# Antibody mutations against a putative endoribonuclease L-PSP

The target is a putative endoribonuclease L-PSP from Actinomycetes: MAVSGQVPVDADGAVVGIDDPERQMRQVFHNLGVALAAAGSGFDRLLRITVYLTDLADLAVFRQVRDEHLDPAELPASSLVQVAGLVNPAFRVEIDALAAR

The starting antibody Fv, numbered sequentially along each chain, is: VH: EVQLVESGGGLVQPGGSLRLSCEASEITLGINFMNWVRQAPGKGLEWVSIILINGKTYYADSVKGRFTISRDNSKNTMYLQMNSLRAEDTAVYYCARESTVEVIDFWGQGTLVTVSS VL: QSVLTQPPSVSAAPGQKVTISCSGSSSKLRIDYLSWYQQLPGTAPKLLIYDASKRASGIPDRFSGSKSGTSATLGITGLQTGDEADYYCGTQESGSRPYVFGGGTKLTVL

This is the structural model for those sequences.
């Protein structure tokens, strides 16, 4: 199943972690976990992720937060790319995914 | 509706062992960071341990090597195995959910562990 | 390691306002995401404030939070006798998972 791109917004749709990539990435992984659970899946059933960063300086922070959620020994396939911007200029990260049920 | 229910506390001799359980309802432990926090009688809150979504664990220095946090997602239950107990481990032990956004947003009612010398 | 320091106690009369400070020992403490917890006598802690200033669900607006630099402040207006409790601040260090609590503040309503 495909999971739409997750962005750093809270349950009310407000942007969180403005100018704070660590907080944005934690929110995006939280939102991804909620979406996976709602579909009967989980982080351990991810097949691949695509990571969109607006600034590659955030790569080390991404790896830190990824390693809080995903098993480093069994990572999904992934692509990570720098983009010129995301739909909201305050977003530094977006993640979409494919997962098994 | 949402509940975290701790059990397994009691009286134990120094050097003994206890295993605490935390059963969750209406939340899925496998998509949350789960913590143990303790409070000695008349004292403040002390963070004890966390288990991350990927199963990685961290411990306070005061319990490293003696306590082990674990989780069984099929039973939606978290555990704290406490070995080599000392008098200073006497406390109420709380199971607590940390949302993935750095907030301990839900707490159980706690279970008392008394280590009598 | 980093420490959160709170005054041991504060007091005020019903209807008055109090503030409780929480001072971080290091800029590594993530004050922007600091939480406040209320612990009523004989009960478990309960989340009051998160992200330094946001009220948790069901918390009345007479509870407020603010931050400045490495410090945070809990404000309580319209004090009621039911507000007598211990209050704790808590957060994490940047890049770390262990959680840090302040030493706690006992509020007495006289």
């Amino acid at each position: 199943m495909a999971v739409s791109g997750q962005v750093p917004v809270d349950a009310d749709g407000a942007v969180v972690g403005i100018d704070d990539p660590e907080r944005q990435m934690r929110q995006v992984f939280h939102n991804l976990g909620v979406a996976l659970a709602a579909a009967g899946s989980g982080f351990d059933r991810l097949l691949r992720i695509t990571v969109y960063l607006t600034d590659l300086a955030d790569l080390a922070v991404f790896r830190q937060v990824r390693d809080e959620h995903l098993d480093p020994a069994e990572l999904p396939a992934s692509s990570l790319v720098q983009v010129a911007g995301l739909v909201n200029p305050a977003f530094r990260v977006e993640i979409d995914a494919l997962a098994a049920r | 509706e949402v509940q975290l229910v701790e059990s397994g506390g009691g009286l134990v001799q120094p050097g003994g062992s206890l295993r605490l359980s935390c059963e969750a309802s209406e939340i899925t432990l496998g998509i949350n960071f789960m913590n143990w926090v303790r409070q000695a009688p008349g004292k403040g809150l002390e963070w004890v341990s966390i288990i991350l979504i990927n199963g990685k664990t961290y411990y306070a220095d005061s319990v490293k090597g003696r306590f082990t946090i674990s989780r069984d997602n099929s039973k939606n239950t978290m555990y704290l195995q406490m070995n080599s107990l000392r008098a200073e481990d006497t406390a109420v032990y709380y199971c607590a959910r940390e949302s993935t956004v750095e907030v301990i947003d839900f707490w159980g009612q706690g279970t008392l562990v008394t280590v009598s010398s | 390691q980093s420490v959160l320091t709170q005054p041991p106690s504060v007091s005020a009369a019903p209807g008055q306002k109090v503030t409780i400070s929480c001072s971080g020992s290091s800029s590594k403490l993530r004050i922007d995401y600091l939480s406040w917890y209320q612990q009523l006598p004989g009960t478990a802690p309960k989340l009051l404030i998160y992200d330094a200033s946001k009220r948790a669900s069901g918390i009345p607006d007479r509870f407020s939070g603010s931050k400045s630099g490495t410090s945070a402040t809990l404000g309580i207006t319209g004090l009621q006798t039911g507000d007598e409790a211990d209050y704790y601040c808590g957060t994490q260090e940047s890049g770390s998972r262990p959680y840090v609590f302040g030493g706690g503040t006992k509020l007495t309503v006289l």

All structures and binding outcomes here are computed predictions, and none has been checked by experiment.

## Light Gln92→Asn and Pro98→Gly

Problem: Is the variant with light Gln92→Asn and Pro98→Gly predicted to hold the target as well as the starting design?

Solution: Yes, and even better. In CDR-L3, light Gln92 only grazes target Arg26, and the shorter Asn92 has no lasting contact. Neither proline nor glycine at light position 98 engages the target. The contacts do not explain the gain, though glycine may let the loop settle differently. This variant becomes the reference, the design on which further mutations are made and judged.

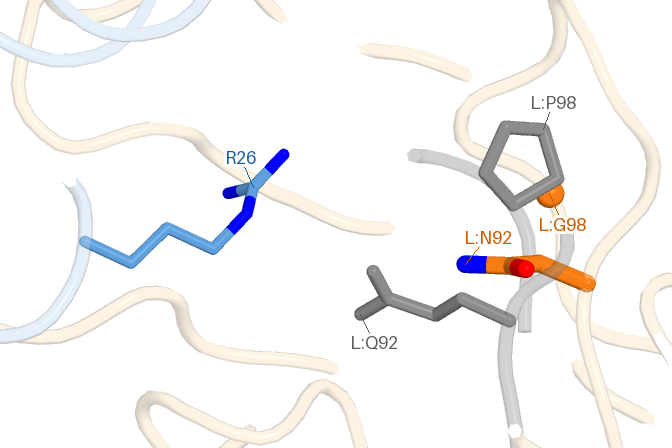
Light Gln92→Asn and Pro98→Gly are shown with target Arg26, with old side chains gray, new ones orange and target residues blue. Dashes in these pictures mark polar contacts in a single prediction; the text follows the consensus of the predictions, so the two can differ.

## Heavy Ile53→Leu and light Tyr33→Asn

Problem: Good or bad for predicted binding: heavy Ile53→Leu with light Tyr33→Asn?

Solution: Very bad. In CDR-H2, heavy Leu53 keeps isoleucine's packing against target Phe43 and His69 and its backbone hydrogen bond with Glu68. In CDR-L1, light Tyr33 hydrogen-bonds to target Asp20 and lies against Arg23, whereas asparagine loses the bond and hardly reaches Arg23. Heavy Ile31 also leaves target Gly33 and Val34, although CDR-H3 gains contacts. The missing tyrosine is a plausible cause, but the pair does not isolate it.

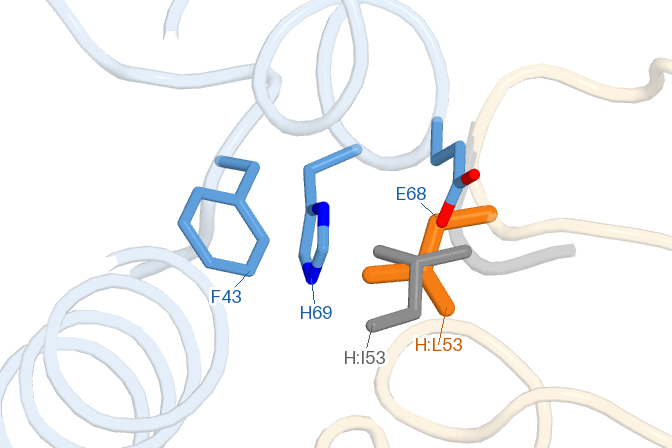
Heavy Ile53→Leu is shown with target Phe43, Glu68 and His69.

## Heavy Asn54→His and Val101→Asp

Problem: True or false: relative to the reference, heavy Asn54→His with Val101→Asp is expected to favor binding.

Solution: False; it is expected to disfavor binding strongly. Heavy Asn54 in CDR-H2 hydrogen-bonds to the target backbone at Asp67, Glu68 and Leu70. The bulkier histidine reaches target Asp71 but keeps only the bond to Asp67. In CDR-H3, heavy Asp101 trades valine's packing against target Arg23 for a salt bridge and retains the backbone bond. Either mutation could be responsible, and the new charge pair does not rescue the variant.

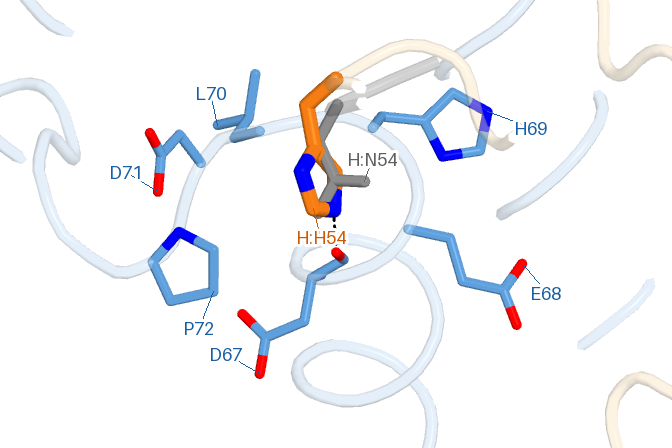
Heavy Asn54→His is shown beside the target stretch from Asp67 to Pro72.

## Heavy Lys56→Asp and light Arg97→Lys

Problem: Consider heavy Lys56→Asp with light Arg97→Lys. Does the pair raise, lower or preserve modelled binding?

Solution: It lowers it sharply. Heavy Lys56 in CDR-H2 brushes target Asp67, while aspartate loses that contact and may be repelled by this acidic patch. Light Lys97 in CDR-L3 keeps arginine's salt bridge to target Glu68. Elsewhere, hydrogen bonds disappear between heavy Asn54 and target Leu70, and between heavy Thr100 and target Gln27. Neither mutation can be blamed alone.

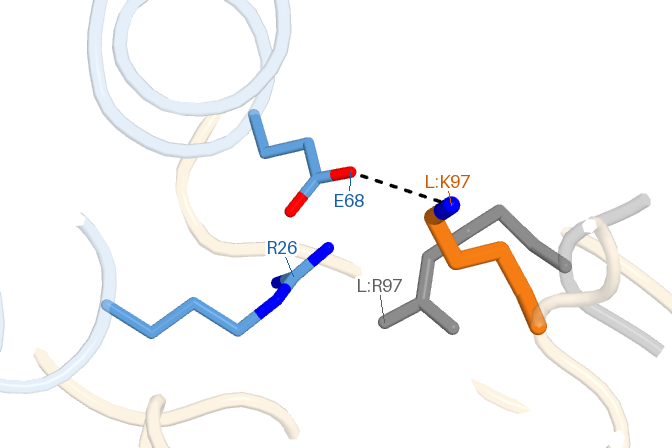
Light Arg97→Lys is shown with target Arg26 and Glu68.

## Heavy Leu52→Phe

Problem: Is the heavy Leu52→Phe variant predicted to hold the target as well as the reference?

Solution: No, its predicted hold is far weaker. Both side chains at this CDR-H2 position rest against target Glu68, but heavy Val101 loses its backbone hydrogen bond to target Arg23. The rigid ring may shift how the antibody sits, although the local contacts offer no clear explanation.

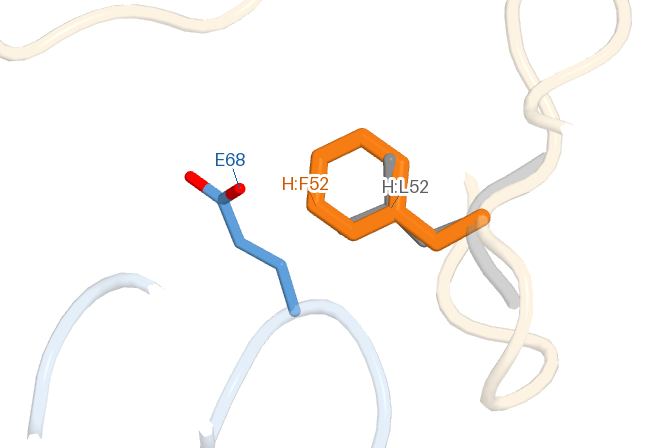
Heavy Leu52→Phe is shown with target Glu68.

## Light Arg30→Tyr

Problem: Good or bad for computed binding: light Arg30→Tyr?

Solution: Bad, by a wide margin. In the reference, light Arg30 in CDR-L1 forms a salt bridge with target Glu22, which neutral tyrosine cannot do. Losing the charge may matter, but the variant cannot be placed reliably on the target, so its contacts are unknown.

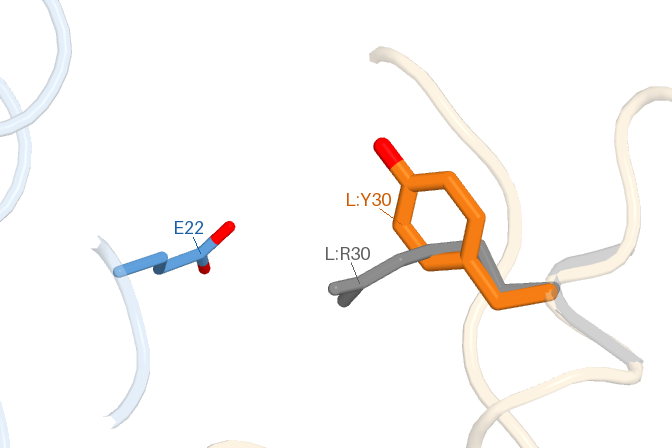
Light Arg30→Tyr is shown with target Glu22, with the variant overlaid on the reference pose.

## Heavy Ile31→Tyr and light Arg30→Phe

Problem: True or false: heavy Ile31→Tyr with light Arg30→Phe is predicted to improve on the reference's binding.

Solution: False; predicted binding is much worse. Heavy Ile31 in CDR-H1 nestles against target Gly33, Val34 and Phe43, a nonpolar patch that tyrosine might crowd. Phenylalanine at light position 30 cannot form the salt bridge to target Glu22. Again the binding arrangement is uncertain, and since an aromatic at light position 30 has already done harm alone, the heavy mutation's share is unclear.

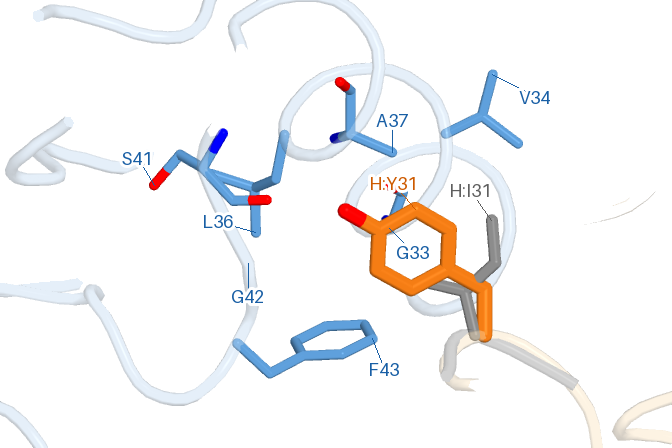
Heavy Ile31→Tyr is overlaid on the reference pose, near target Gly33, Val34, Ala37 and Phe43.

## Light Tyr33→Phe

Problem: Consider light Tyr33→Phe. Does it raise, lower or preserve predicted binding?

Solution: It lowers it greatly. The ring lies against target Asp20 and Arg23, but without the hydroxyl it cannot hydrogen-bond to Asp20. Farther away, heavy Ile31 loses target Gly33 and Val34. Asparagine at this position also lacks the bond, which suggests that the site needs a donor with tyrosine's reach.

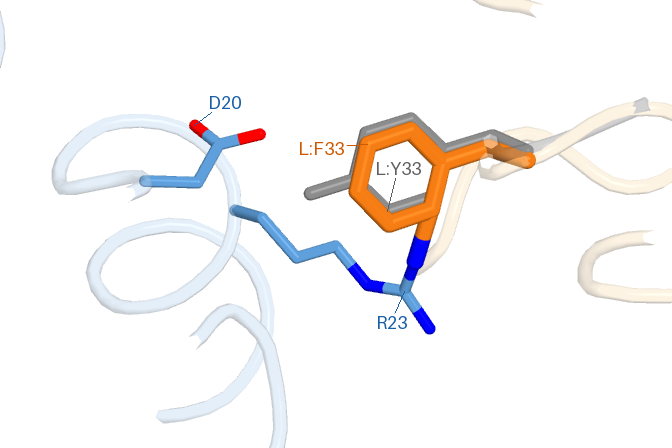
Light Tyr33→Phe is shown with target Asp20 and Arg23, with the old binder overlaid on the new pose.

## Heavy Ile53→Val

Problem: Is the heavy Ile53→Val variant expected to hold the target as well as before?

Solution: Yes, and better still. Valine is one carbon smaller, yet keeps the packing against target Phe43 and His69 and the backbone bond with Glu68. Heavy Ile31 gains packing against target His30, and heavy Thr100 against target Gln27, while heavy Glu102 loses its packing against target Arg26. A compact β-branched residue may seat the neighboring loops better than isoleucine or leucine does. This variant becomes the reference.

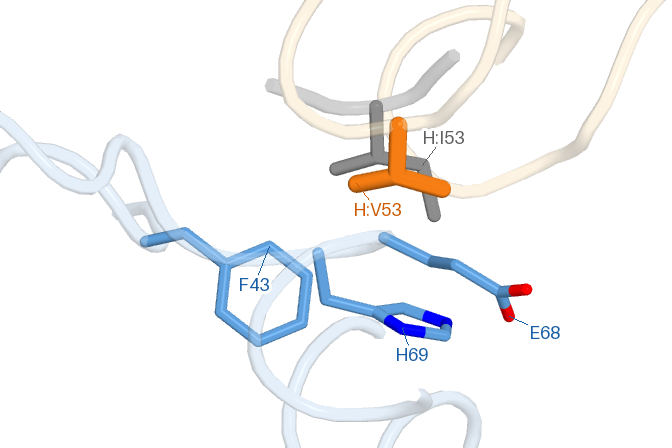
Heavy Ile53→Val is shown with target Phe43, Glu68 and His69.

## Light Arg97→Leu

Problem: Good or bad for modelled binding: light Arg97→Leu?

Solution: Very bad. Light Arg97 forms a salt bridge with target Glu68, though it also sits near the positive target Arg26. Leucine removes both interactions and only skims Glu68. The lost bridge need not be the whole cause, since a nonpolar side chain may itself be a poor fit among these charges.

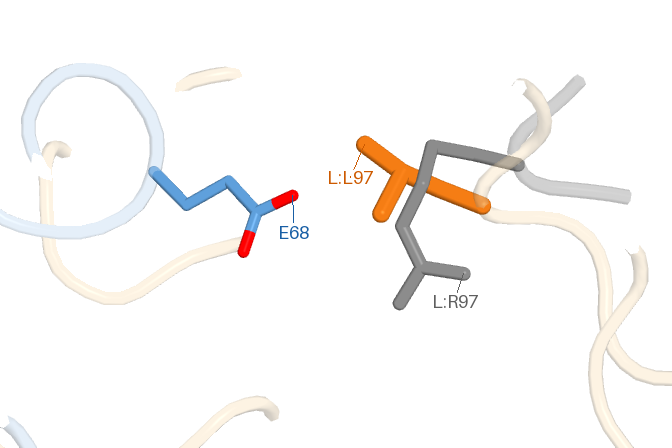
Light Arg97→Leu is shown with target Glu68.

## Heavy Leu52→Arg and Glu102→Tyr

Problem: True or false: relative to the reference, heavy Leu52→Arg with Glu102→Tyr is predicted to favor binding.

Solution: False; it is predicted to disfavor binding heavily. Heavy Arg52 adds a salt bridge to the existing packing against target Glu68. In CDR-H3, heavy Glu102 bridges to target Arg23 and Arg26, despite lying near the acidic Glu22. Tyrosine substitutes hydrogen bonds and packing with Glu22 and Arg26. Heavy Val53 also loses its backbone bond with target Glu68. Removing an acid beside two arginines may be costly, but either mutation could contribute.

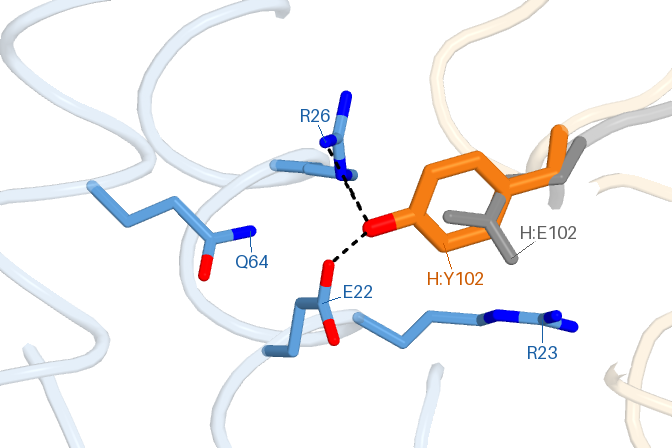
Heavy Glu102→Tyr is shown with target Glu22, Arg23, Arg26 and Gln64.

## Heavy Asn54→Ser and light Tyr99→Trp

Problem: Consider heavy Asn54→Ser with light Tyr99→Trp. Does the pair raise, lower or preserve computed binding?

Solution: It raises it. The side chain of heavy Ser54 hydrogen-bonds to the target backbone at Asp67 and Glu68, where asparagine's reaches Asp67 and Leu70. The packing and the bond between backbones remain, so a small hydroxyl appears to suit this helix end. Light position 99 in CDR-L3 has no persistent target contact before or after, but tryptophan could help indirectly. Both mutations enter the reference.

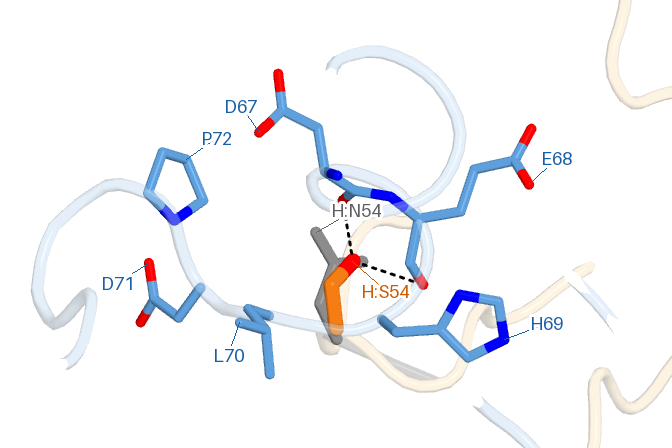
Heavy Asn54→Ser is shown with target residues Asp67 through Pro72.

## Heavy Ser54→Thr and Val101→Asp

Problem: Is the variant with heavy Ser54→Thr and Val101→Asp predicted to hold on as well as the reference?

Solution: No, it is predicted to hold on far less well. Heavy Thr54 loses both of serine's side-chain bonds to the target backbone, perhaps because its extra methyl turns the hydroxyl away. Heavy Asp101 again swaps packing against target Arg23 for a salt bridge, and heavy Ile31 loses target His30. The two mutations' effects cannot be separated here.

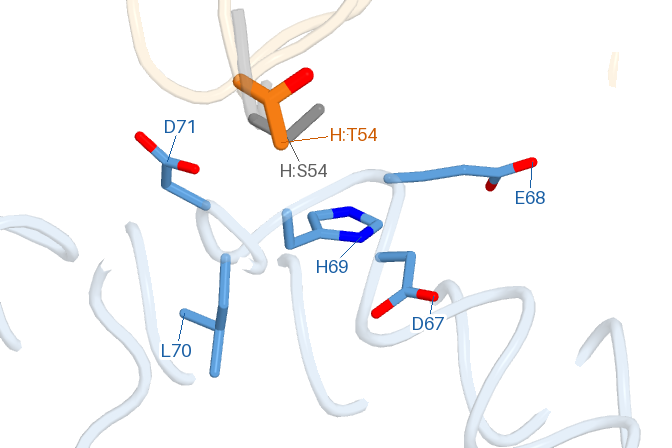
Heavy Ser54→Thr is shown with target residues Asp67 through Asp71.

## Heavy Leu52→Trp and Val101→Tyr

Problem: Good or bad for predicted binding: heavy Leu52→Trp with Val101→Tyr?

Solution: Neither; it comes out about the same. Heavy Trp52 extends the packing from target Glu68 to Asp67, and heavy Tyr101 adds target Val16 while keeping both contacts with Arg23. However, heavy Ser54 loses its packing and side-chain bond with target Glu68, so gains and losses may cancel. That tryptophan is tolerated here argues against size alone explaining the Phe52 result. The reference stays unchanged.

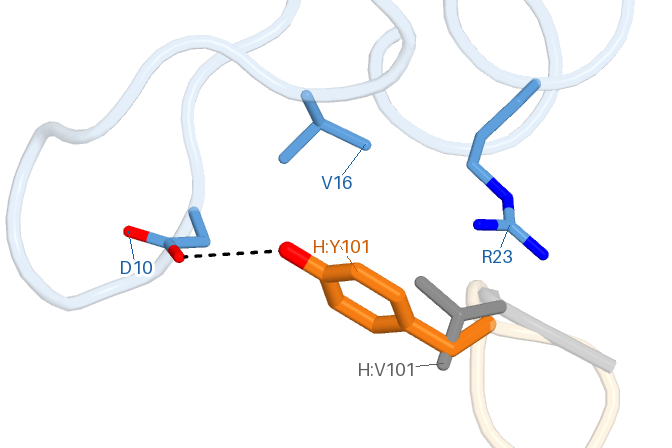
Heavy Val101→Tyr is shown with target Asp10, Val16 and Arg23.

## Heavy Ser54→Thr and light Arg97→Tyr

Problem: True or false: relative to the reference, heavy Ser54→Thr with light Arg97→Tyr is expected to favor binding.

Solution: False; it is expected to disfavor binding. Heavy Thr54 again lacks serine's side-chain bonds to target Asp67 and Glu68, and now also loses Leu70. Light Tyr97 still lies against target Glu68, with a hydrogen bond replacing the salt bridge. The repeated loss of bonds casts suspicion on threonine, though it has not been tested alone.

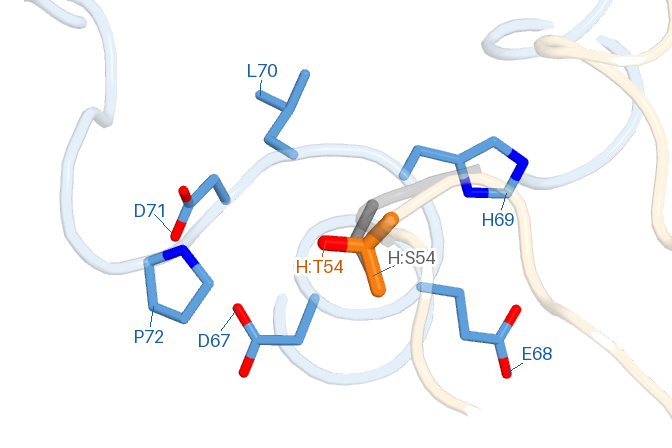
Heavy Ser54→Thr is shown beside the target stretch from Asp67 to Pro72.

## Light Arg97→Gly

Problem: Consider light Arg97→Gly. Does it raise, lower or preserve modelled binding?

Solution: It roughly preserves it. Glycine gives up both the packing and the salt bridge with target Glu68, so that bridge appears dispensable in this reference. The contacts do not explain why glycine is tolerated when leucine is not; loop flexibility or the intervening mutations may matter. The reference is retained.

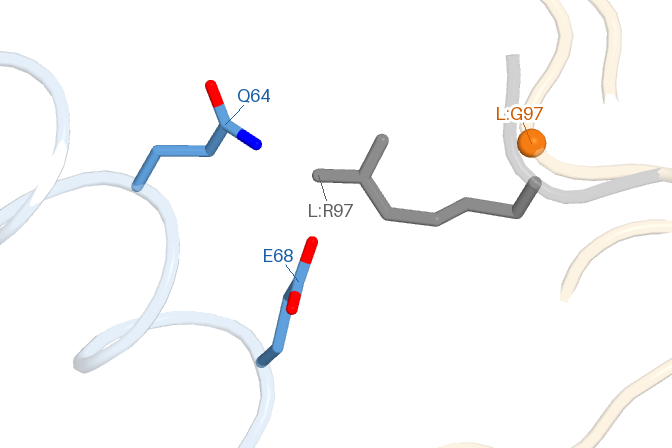
Light Arg97→Gly is shown with target Gln64 and Glu68.

## The final design and what the target wants

The best design carries heavy Ile53→Val and Asn54→Ser with light Gln92→Asn, Pro98→Gly and Tyr99→Trp. Its interface is confidently modelled, and its predicted binding is far better than the starting design's.

Its sequence is: VH: EVQLVESGGGLVQPGGSLRLSCEASEITLGINFMNWVRQAPGKGLEWVSIILVSGKTYYADSVKGRFTISRDNSKNTMYLQMNSLRAEDTAVYYCARESTVEVIDFWGQGTLVTVSS VL: QSVLTQPPSVSAAPGQKVTISCSGSSSKLRIDYLSWYQQLPGTAPKLLIYDASKRASGIPDRFSGSKSGTSATLGITGLQTGDEADYYCGTNESGSRGWVFGGGTKLTVL

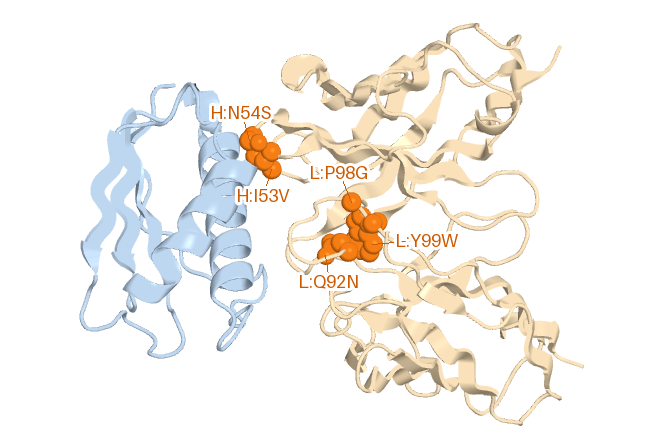
The final complex is shown with the target pale blue, the binder pale orange and side chains that differ from the start as orange spheres.

Where CDR-H2 meets target Phe43 and Asp67 through Leu70, the predictions favor compact residues: nonpolar valine at heavy 53 and serine, which bonds to the target backbone, at heavy 54. Variants with histidine or threonine at 54 fare worse, though always with a second mutation. Leucine is preferred to phenylalanine at heavy 52, while heavy Ile31 and Phe33 supply further packing.

Around target Asp20, Arg23 and Arg26, the predictions favor keeping light Tyr33 with its hydroxyl. The best design also pairs light Asp51 and heavy Glu102 with those arginines, packs heavy Val101 against target Arg23 and bonds heavy Thr100 to target Gln27. Light position 97 can do without its salt bridge, but the predictions count against leucine there, against aromatics at light 30 and, less certainly, against aspartate at heavy 101. Overall, they favor a close fit with well-placed hydrogen bonds over added bulk or extra salt bridges.